Researcher: The binder covers a surface of helices, strands and loops on protease synthase and sporulation negative regulatory protein PAI 1, from Bacillota.

The target sequence is: MDKVNIRECKYEDLIKVEKLQRKWANEDITYGFVPAKLSYLESKLGKYFLVAELDNNIIGFVYGTIHEAKNMSIIPNGQFYIEIDDIYILAESRKKGLGSILLDKILEVAKENGIEKSLVYSATKDMDNVIDFYKKHNYKTWYIQMFKD

The starting binder is: MEEIIAELKKYDDLDVREELARDLFADNGYTIYAVRQMPDPDNEDPYLRVVVFKDGKNYPIRL

The predicted pose of the binder on its target:
């Protein structure tokens, strides 16, 4: 955690972020995860696309999108929220609080812009841990979709 | 529902399609659970995942 720098993703970082997404896909820890194309990642650049940097290496990222609520059962119409689209920490860098630091930072940036509501979604294969992570950040469960083979 | 889907498919720009989907489904009384752009394993471009609810029925849609 010492020397980890959380900052906006730059265009020149996108190749490194794409590499992390390939590592995410290879871990097979999320149903249906596919690495995004560089053009898609470029379209997400801005204050809601952050990277965690250690010794000039990108070891994690988060990005989200601001939306206006329209007919959602948990946010009044016309209010804005940030939806966390993807958050990932390199496997060997996990369990050091980096996921919380990235999430806290993107929510802080949103709050500085008047946006205090947030949504997440996940198709993780380790749902109990993901739910615990977000509940520690004061998220509430809205709905769950389950399947049976 | 099929009229909404047909209208949305007229727009190849996924940012435009996404925003219009939120408007059209909301205007037609659907509760919106998801409207998201997703990377597509089979295509260069992303697709739009929509999950909406109306009259006791859940509609997962890929656009």
């Amino acid at each position: 955690m010492d020397k980890v720098n959380i900052r906006e993703c730059k265009y020149e970082d996108l190749i490194k972020v794409e590499k992390l997404q390939r590592k995410w896909a290879n871990e097979d820890i999320t149903y249906g995860f596919v690495p995004a194309k560089l053009s898609y990642l470029e379209s997400k650049l801005g204050k809601y696309f952050l990277v965690a940097e250690l010794d000039n290496n990108i070891i994690g990222f988060v990005y989200g999108t601001i939306h206006e609520a329209k007919n959602m059962s948990i946010i009044p119409n016309g209010q804005f929220y940030i939806e966390i689209d993807d958050i990932y920490i390199l496997a060997e860098s996990r369990k050091k609080g980096l996921g919380s630091i990235l999430l806290d930072k993107i929510l802080e940036v949103a709050k500085e812009n008047g946006i205090e509501k947030s949504l997440v979604y996940s198709a993780t294969k380790d749902m109990d841990n993901v739910i615990d992570f977000y509940k520690k950040h004061n998220y509430k469960t809205w709905y769950i979709q389950m399947f049976k083979d | 529902m099929e009229e909404i889907i047909a209208e949305l498919k007229k727009y190849d720009d996924l940012d435009v399609r996404e925003e219009l989907a939120r408007d059209l489904f909301a205007d037609n009384g659907y509760t919106i659970y998801a409207v998201r752009q997703m990377p597509d394993p089979d295509n260069e471009d992303p697709y739009l995942r929509v999950v909406v609810f109306k009259d006791g029925k859940n509609y997962p849609i890929r656009l």

How do they meet?

Modeller: All structures and binding effects here are computed, not measured in a laboratory. The binder's second helix meets target His67 and Lys70. Its first strand runs past target Asn71, Trp142, Tyr143, Glu83 and Tyr121, then toward Tyr40. Each candidate is compared with the baseline, the best design so far.

Researcher: What happens with the binder mutations I32N/R36M/M38L/E44Q?

Modeller: That candidate ranks lower, with no reliable docked structure. In the baseline, binder Ile32 hydrogen-bonds backbone to backbone with target Asn71, and binder Arg36 forms a salt bridge with target Glu83. Methionine cannot supply that charge, which may contribute.

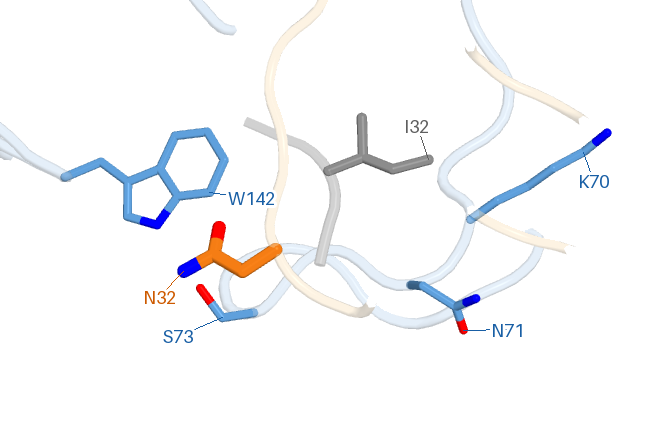
Position 32 of I32N near target Lys70, Asn71 and Trp142, with the old side chain gray, the new orange and target residues blue. These views use one predicted model apiece and draw its polar contacts as dashes; the text counts only contacts that most of the models share.

Researcher: And P39M/E44R?

Modeller: It ranks far higher and becomes the baseline. Binder Pro39 rested against target Ala36; the longer, nonpolar methionine also covers Val34 and Tyr40. Binder Glu44 only grazed target Lys37, whereas arginine lies along it, pairs with target Glu18 and hydrogen-bonds to the backbone of Pro35 and Ala36, despite target Arg22's positive charge nearby. Either mutation, or both, could explain the gain.

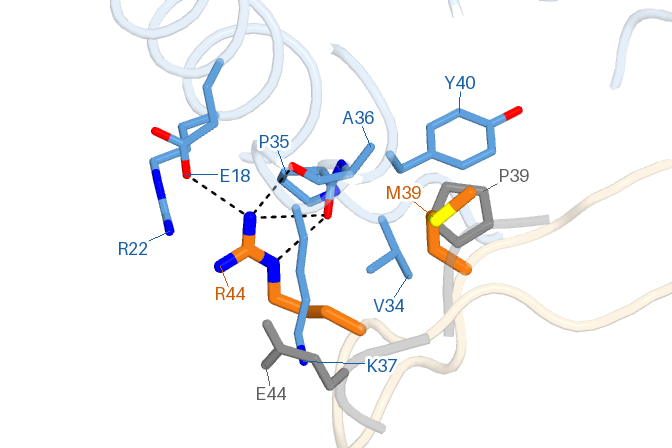
P39M/E44R near target Glu18, Val34, Ala36 and Tyr40, with the old binder laid onto the new pose.

Researcher: What about Y33L/M39V?

Modeller: The pair is predicted to be very harmful, and its placement is uncertain. Binder Tyr33 lay against target Trp142 and Tyr143. Leucine lacks its flat ring, and valine lacks the reach of binder Met39, so both nonpolar contacts may suffer.

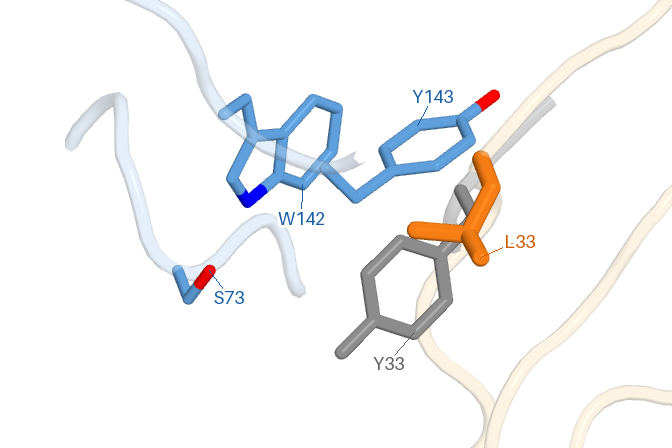
Y33L beside target Trp142 and Tyr143.

Researcher: How does E18D/Y33F fare?

Modeller: It ranks better, so both mutations carry forward. Binder Phe33 preserves the contact with target Trp142 and Tyr143, and the backbone hydrogen bond to Tyr143, suggesting the hydroxyl is dispensable. Binder residue 18 still just brushes target His67. Elsewhere, binder Gln37 gains a hydrogen bond to target Tyr40.

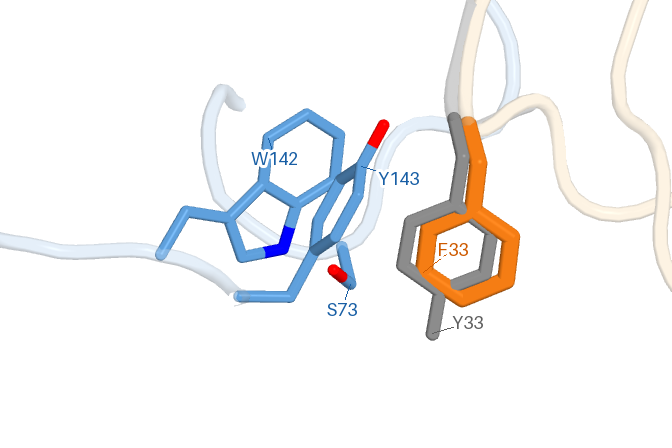
Y33F beside target Trp142 and Tyr143.

Researcher: What does R36E/R44H do?

Modeller: It is predicted to diminish binding sharply. Binder residue 36 now presents a negative charge to target Glu83, its former salt-bridge partner. Binder His44 still touches target Lys37 but loses the salt bridge to Glu18 and the hydrogen bond to Ala36. Both arginines seem to suit their acidic neighbours.

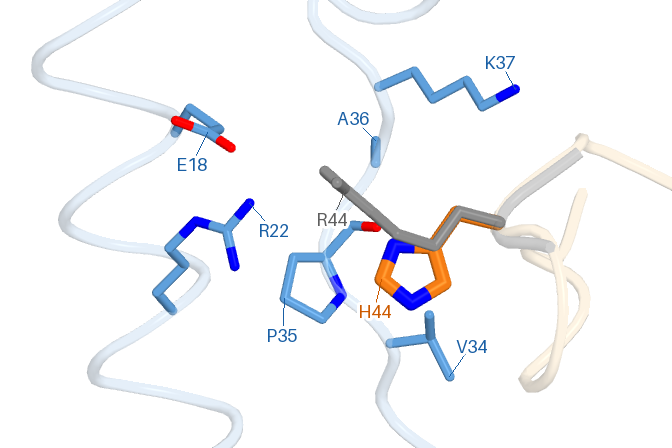
R44H near target Glu18, Pro35, Ala36 and Lys37.

Researcher: And Y30I/N43G, in the binder's loops?

Modeller: That ranks far lower, without a dependable model of the complex. Binder Tyr30 bonded to target Asn71 through its backbone, and binder Asn43 hardly reached target Lys37. Branched isoleucine or flexible glycine might disturb the loops, but the contacts leave the cause open.

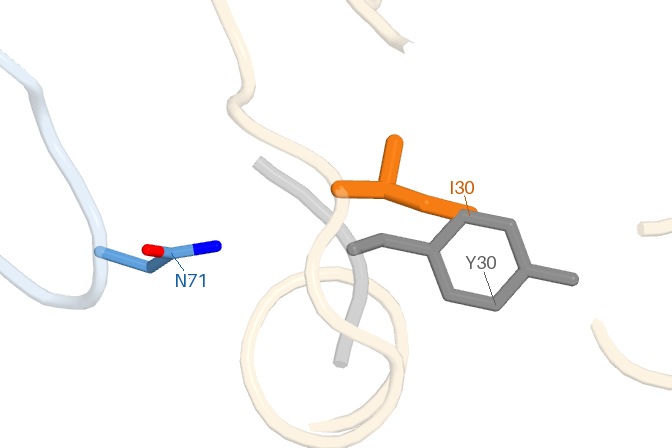
Y30I beside target Asn71.

Researcher: What comes of T31Q/R49Y?

Modeller: This is predicted to be helpful and becomes the baseline. Binder Thr31 skimmed target Asn71; glutamine also skims Ser73. Binder residue 49 has no lasting target contact either way. Binder Gln37 gains a hydrogen bond to target Lys44, so the benefit may be indirect.

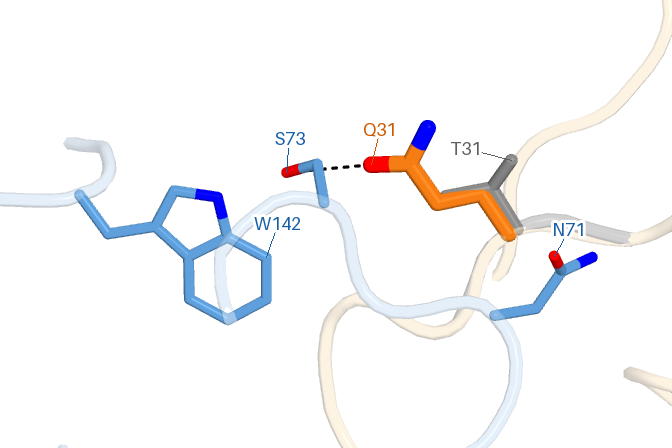
T31Q near target Asn71 and Ser73.

Researcher: How about D18E/I32V/P41K/N43D?

Modeller: The candidate ranks much worse, and the binder shifts. Its residue 32 loses the backbone pairing with target Asn71, while residues 41 and 43 lose their faint contacts. Binder Glu19 and Arg22 stop hydrogen-bonding to target His67. New contacts with target Asn71, Met72 and Ser73 apparently cannot compensate.

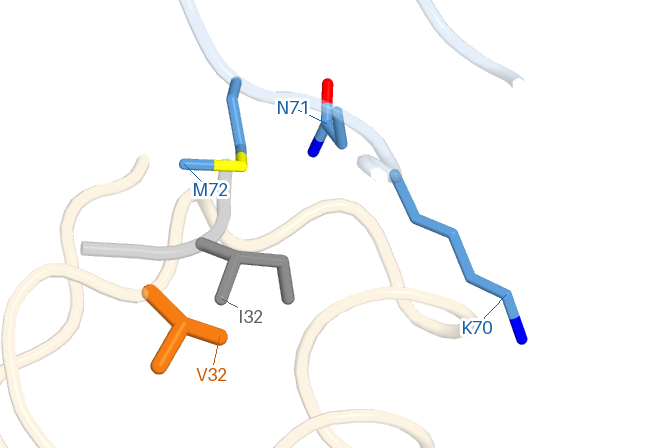
I32V near target Lys70, Asn71 and Met72.

Researcher: What about D15F/Q31Y/F33M/D45Y?

Modeller: It is predicted to bind far worse. Binder Asp15 and Asp45 formed salt bridges with target Lys44 and Lys37, respectively, which neutral rings cannot replace. Binder Phe15 does settle against target Tyr40, Tyr31 leans on target Asn71, and Met33 still meets target Trp142 and Tyr143. The lost charge pairs are therefore plausible culprits.

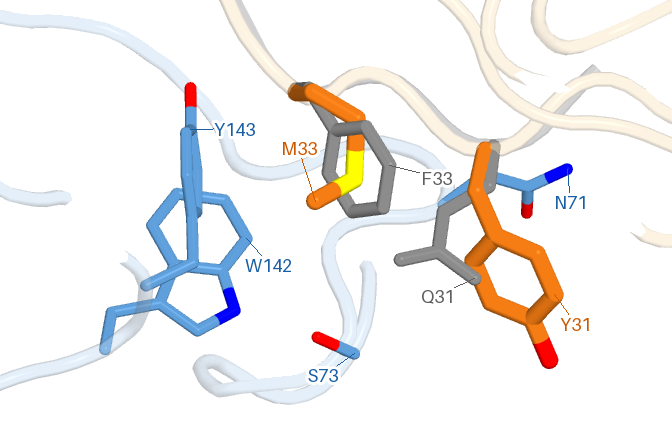
Q31Y/F33M near target Asn71, Trp142 and Tyr143.

Researcher: And R22Q/Y30F?

Modeller: A large drop in predicted binding follows. Binder Arg22 lay against target His67 and hydrogen-bonded to it and Tyr81; the shorter glutamine bonds to target Lys70's backbone instead. Binder Glu19 also loses its bond to His67. Binder Phe30 retains the backbone bond to target Asn71, so suspicion falls mainly on position 22.

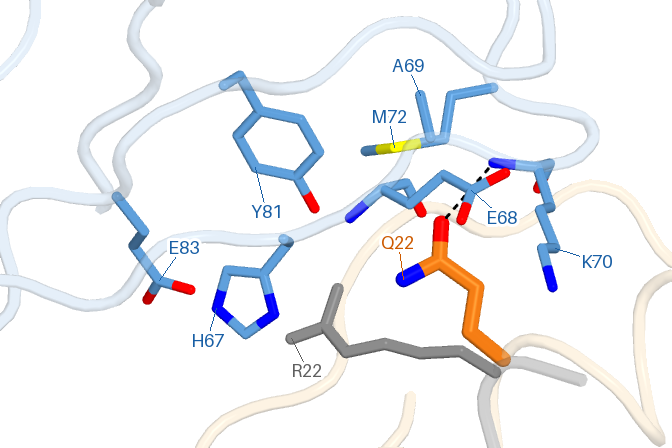
R22Q near target His67, Lys70 and Tyr81.

Researcher: What happens with E19Q/D40W?

Modeller: It ranks far lower. Binder Gln19 lacks glutamate's hydrogen bond to target His67, and binder Trp40, like aspartate, scarcely reaches target Val34. Binder Arg44 also loses its links to target Glu18 and Pro35, so the damage appears to extend beyond the mutated positions.

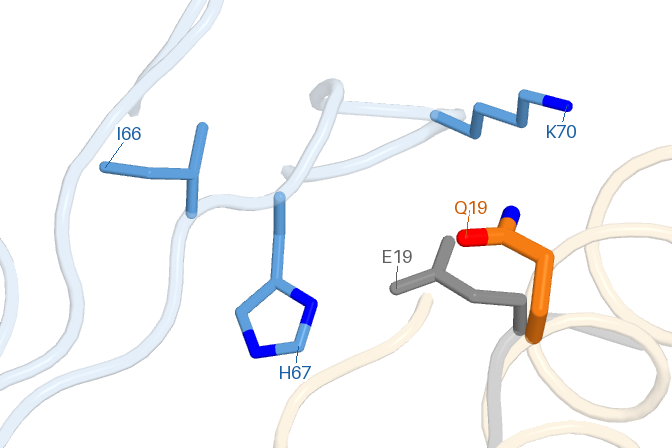
E19Q near target His67 and Lys70.

Researcher: What about R44E/P46F?

Modeller: These are predicted to be strongly harmful, and no trustworthy arrangement emerges. Binder Glu44 would put negative charge where arginine paired with target Glu18. Replacing binder Pro46, which rested on target Tyr40, adds bulk and removes a backbone constraint.

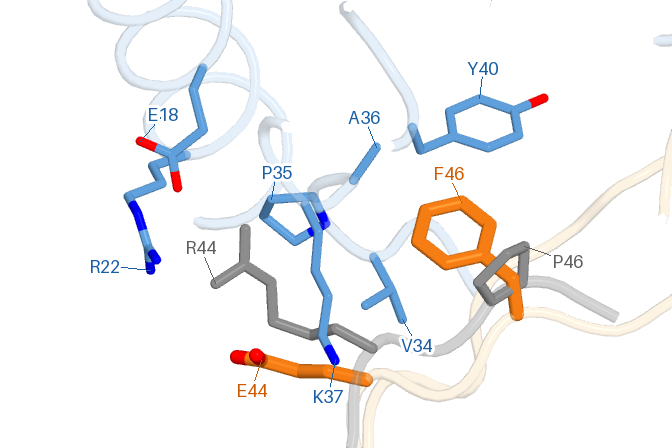
R44E/P46F laid onto the earlier pose, near target Glu18, Lys37 and Tyr40.

Researcher: How does Q37A/M39R compare?

Modeller: It ranks much worse. Binder Ala37 cannot make glutamine's hydrogen bonds to target Tyr40 and Lys44. Binder Arg39 gains a salt bridge to target Asp86 and stays against Val34 and Ala36, but abandons Tyr40. Covering that tyrosine may matter more than the added charge pair.

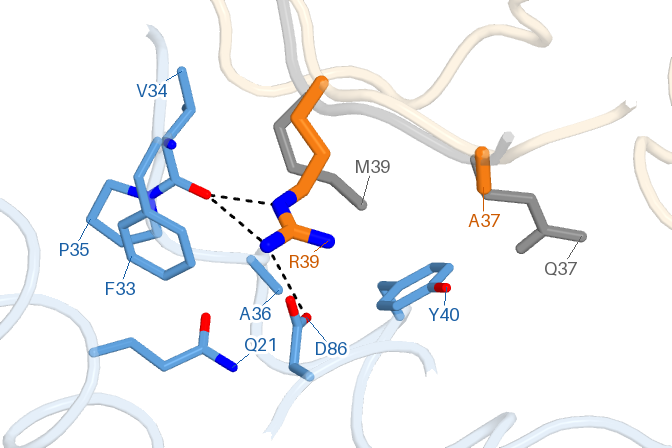
Q37A/M39R near target Val34, Tyr40 and Asp86.

Researcher: And V35R/P46F?

Modeller: Predicted binding is far worse, with the docking unresolved. Binder Val35 sat marginally near target Glu83, yet offering arginine there brings no evident reward. Binder Pro46 is again replaced beside target Tyr40, which suggests proline fits better, though neither candidate isolates it.

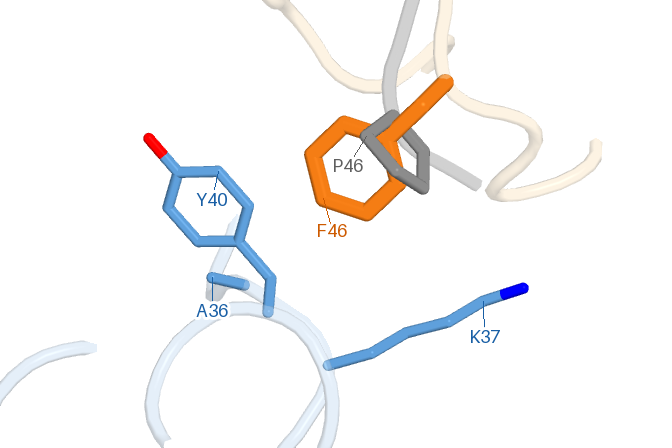
P46F near target Ala36, Lys37 and Tyr40.

Researcher: What does L14I/R17K/I32T/V51F do?

Modeller: It is predicted to boost binding, and becomes the baseline. Binder Thr32 keeps the backbone pairing with target Asn71, and binder Phe51 newly brushes target Tyr143. Binder residue 14 still grazes target Tyr40, while 17 has no stable target contact. These small differences do not clearly explain the gain.

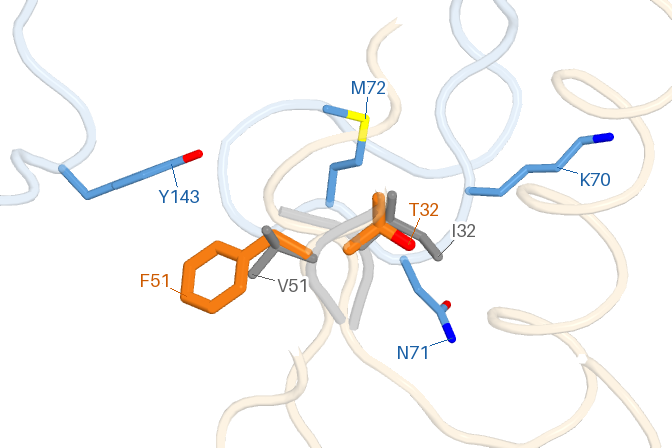
I32T/V51F near target Asn71 and Tyr143.

Researcher: What about D18V/R22Y/D40F/R44Y?

Modeller: That ranks far lower, and the binder's position is unreliable. Its Asp18 and Asp40 were peripheral, but its Arg22 now pairs with target Glu83 as well as bonding to His67 and Tyr81. Tyrosine can replace neither that salt bridge nor binder Arg44's with target Glu18.

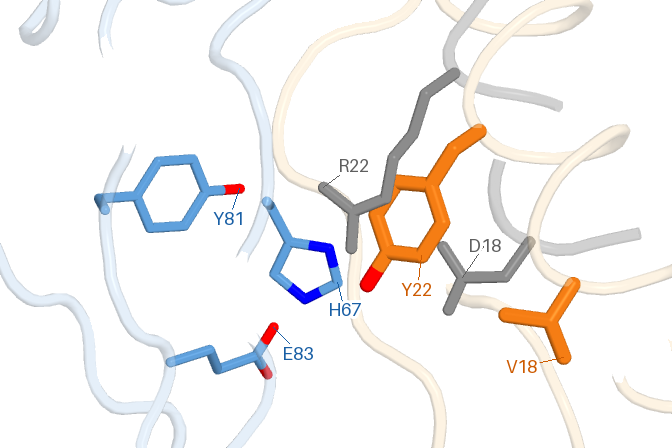
D18V/R22Y near target His67, Tyr81 and Glu83.

Researcher: And R22F/R44K?

Modeller: It is predicted to bind much worse, again without a credible docked model. Binder Phe22 has no polar group for target His67, Tyr81 or Glu83. Binder Lys44 keeps the charge but lacks arginine's broad hydrogen-bonding head; whether lysine alone would suffice is unknown.

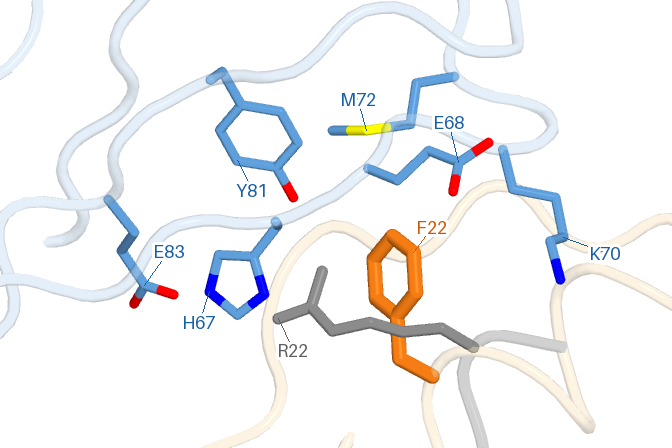
R22F near target His67, Tyr81 and Glu83.

Researcher: How does E19P/Q31T/F33Y/P41K fare?

Modeller: It ranks lower. Binder Tyr33 keeps phenylalanine's contacts with target Trp142 and Tyr143, while residues 31 and 41 remain peripheral. Binder Pro19 loses what is by now only a faint touch on target His67. Proline may distort this helix, though the contacts reveal little.

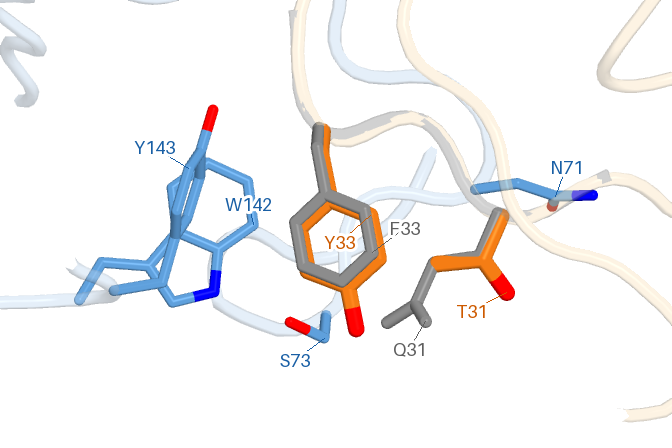
Q31T/F33Y near target Asn71, Trp142 and Tyr143.

Researcher: Which design is best overall?

Modeller: The one combining P39M/E44R, E18D/Y33F, T31Q/R49Y and L14I/R17K/I32T/V51F. It ranks far higher than the start, with a confidently predicted interface.

Its sequence is: MEEIIAELKKYDDIDVKDELARDLFADNGYQTFAVRQMMDPDNRDPYLYVFVFKDGKNYPIRL

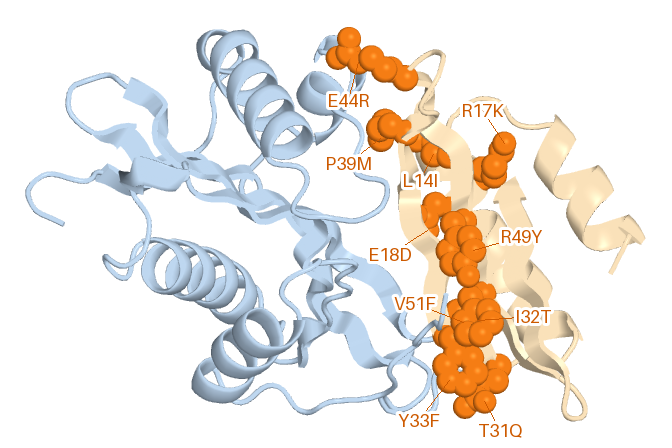
The final complex, with the target pale blue, the binder pale orange and side chains that differ from the start as orange spheres.

Researcher: So what does this target want from a binder?

Modeller: The predictions favor complementary charges around nonpolar contacts, although grouped mutations leave individual contributions uncertain. Binder positions 22 and 36 suit arginine facing target Glu83, with 22 also bonding to His67 and Tyr81. Binder Arg44 pairs with target Glu18 and grips the Pro35–Ala36 backbone. Binder aspartates 15, 23 and 45 match target lysines 44, 70 and 37, respectively.

Binder position 33 favors an aromatic ring against target Trp142 and Tyr143. Target Tyr40 is well covered by polar Gln37, long nonpolar Met39 and compact Pro46 from the binder, whose backbone at 30 and 32 should stay bonded to target Asn71.

The predictions argue against neutralizing or reversing those charges, shortening the side chains at binder 37 and 39, putting a bulky ring at 46, or placing proline within the second helix.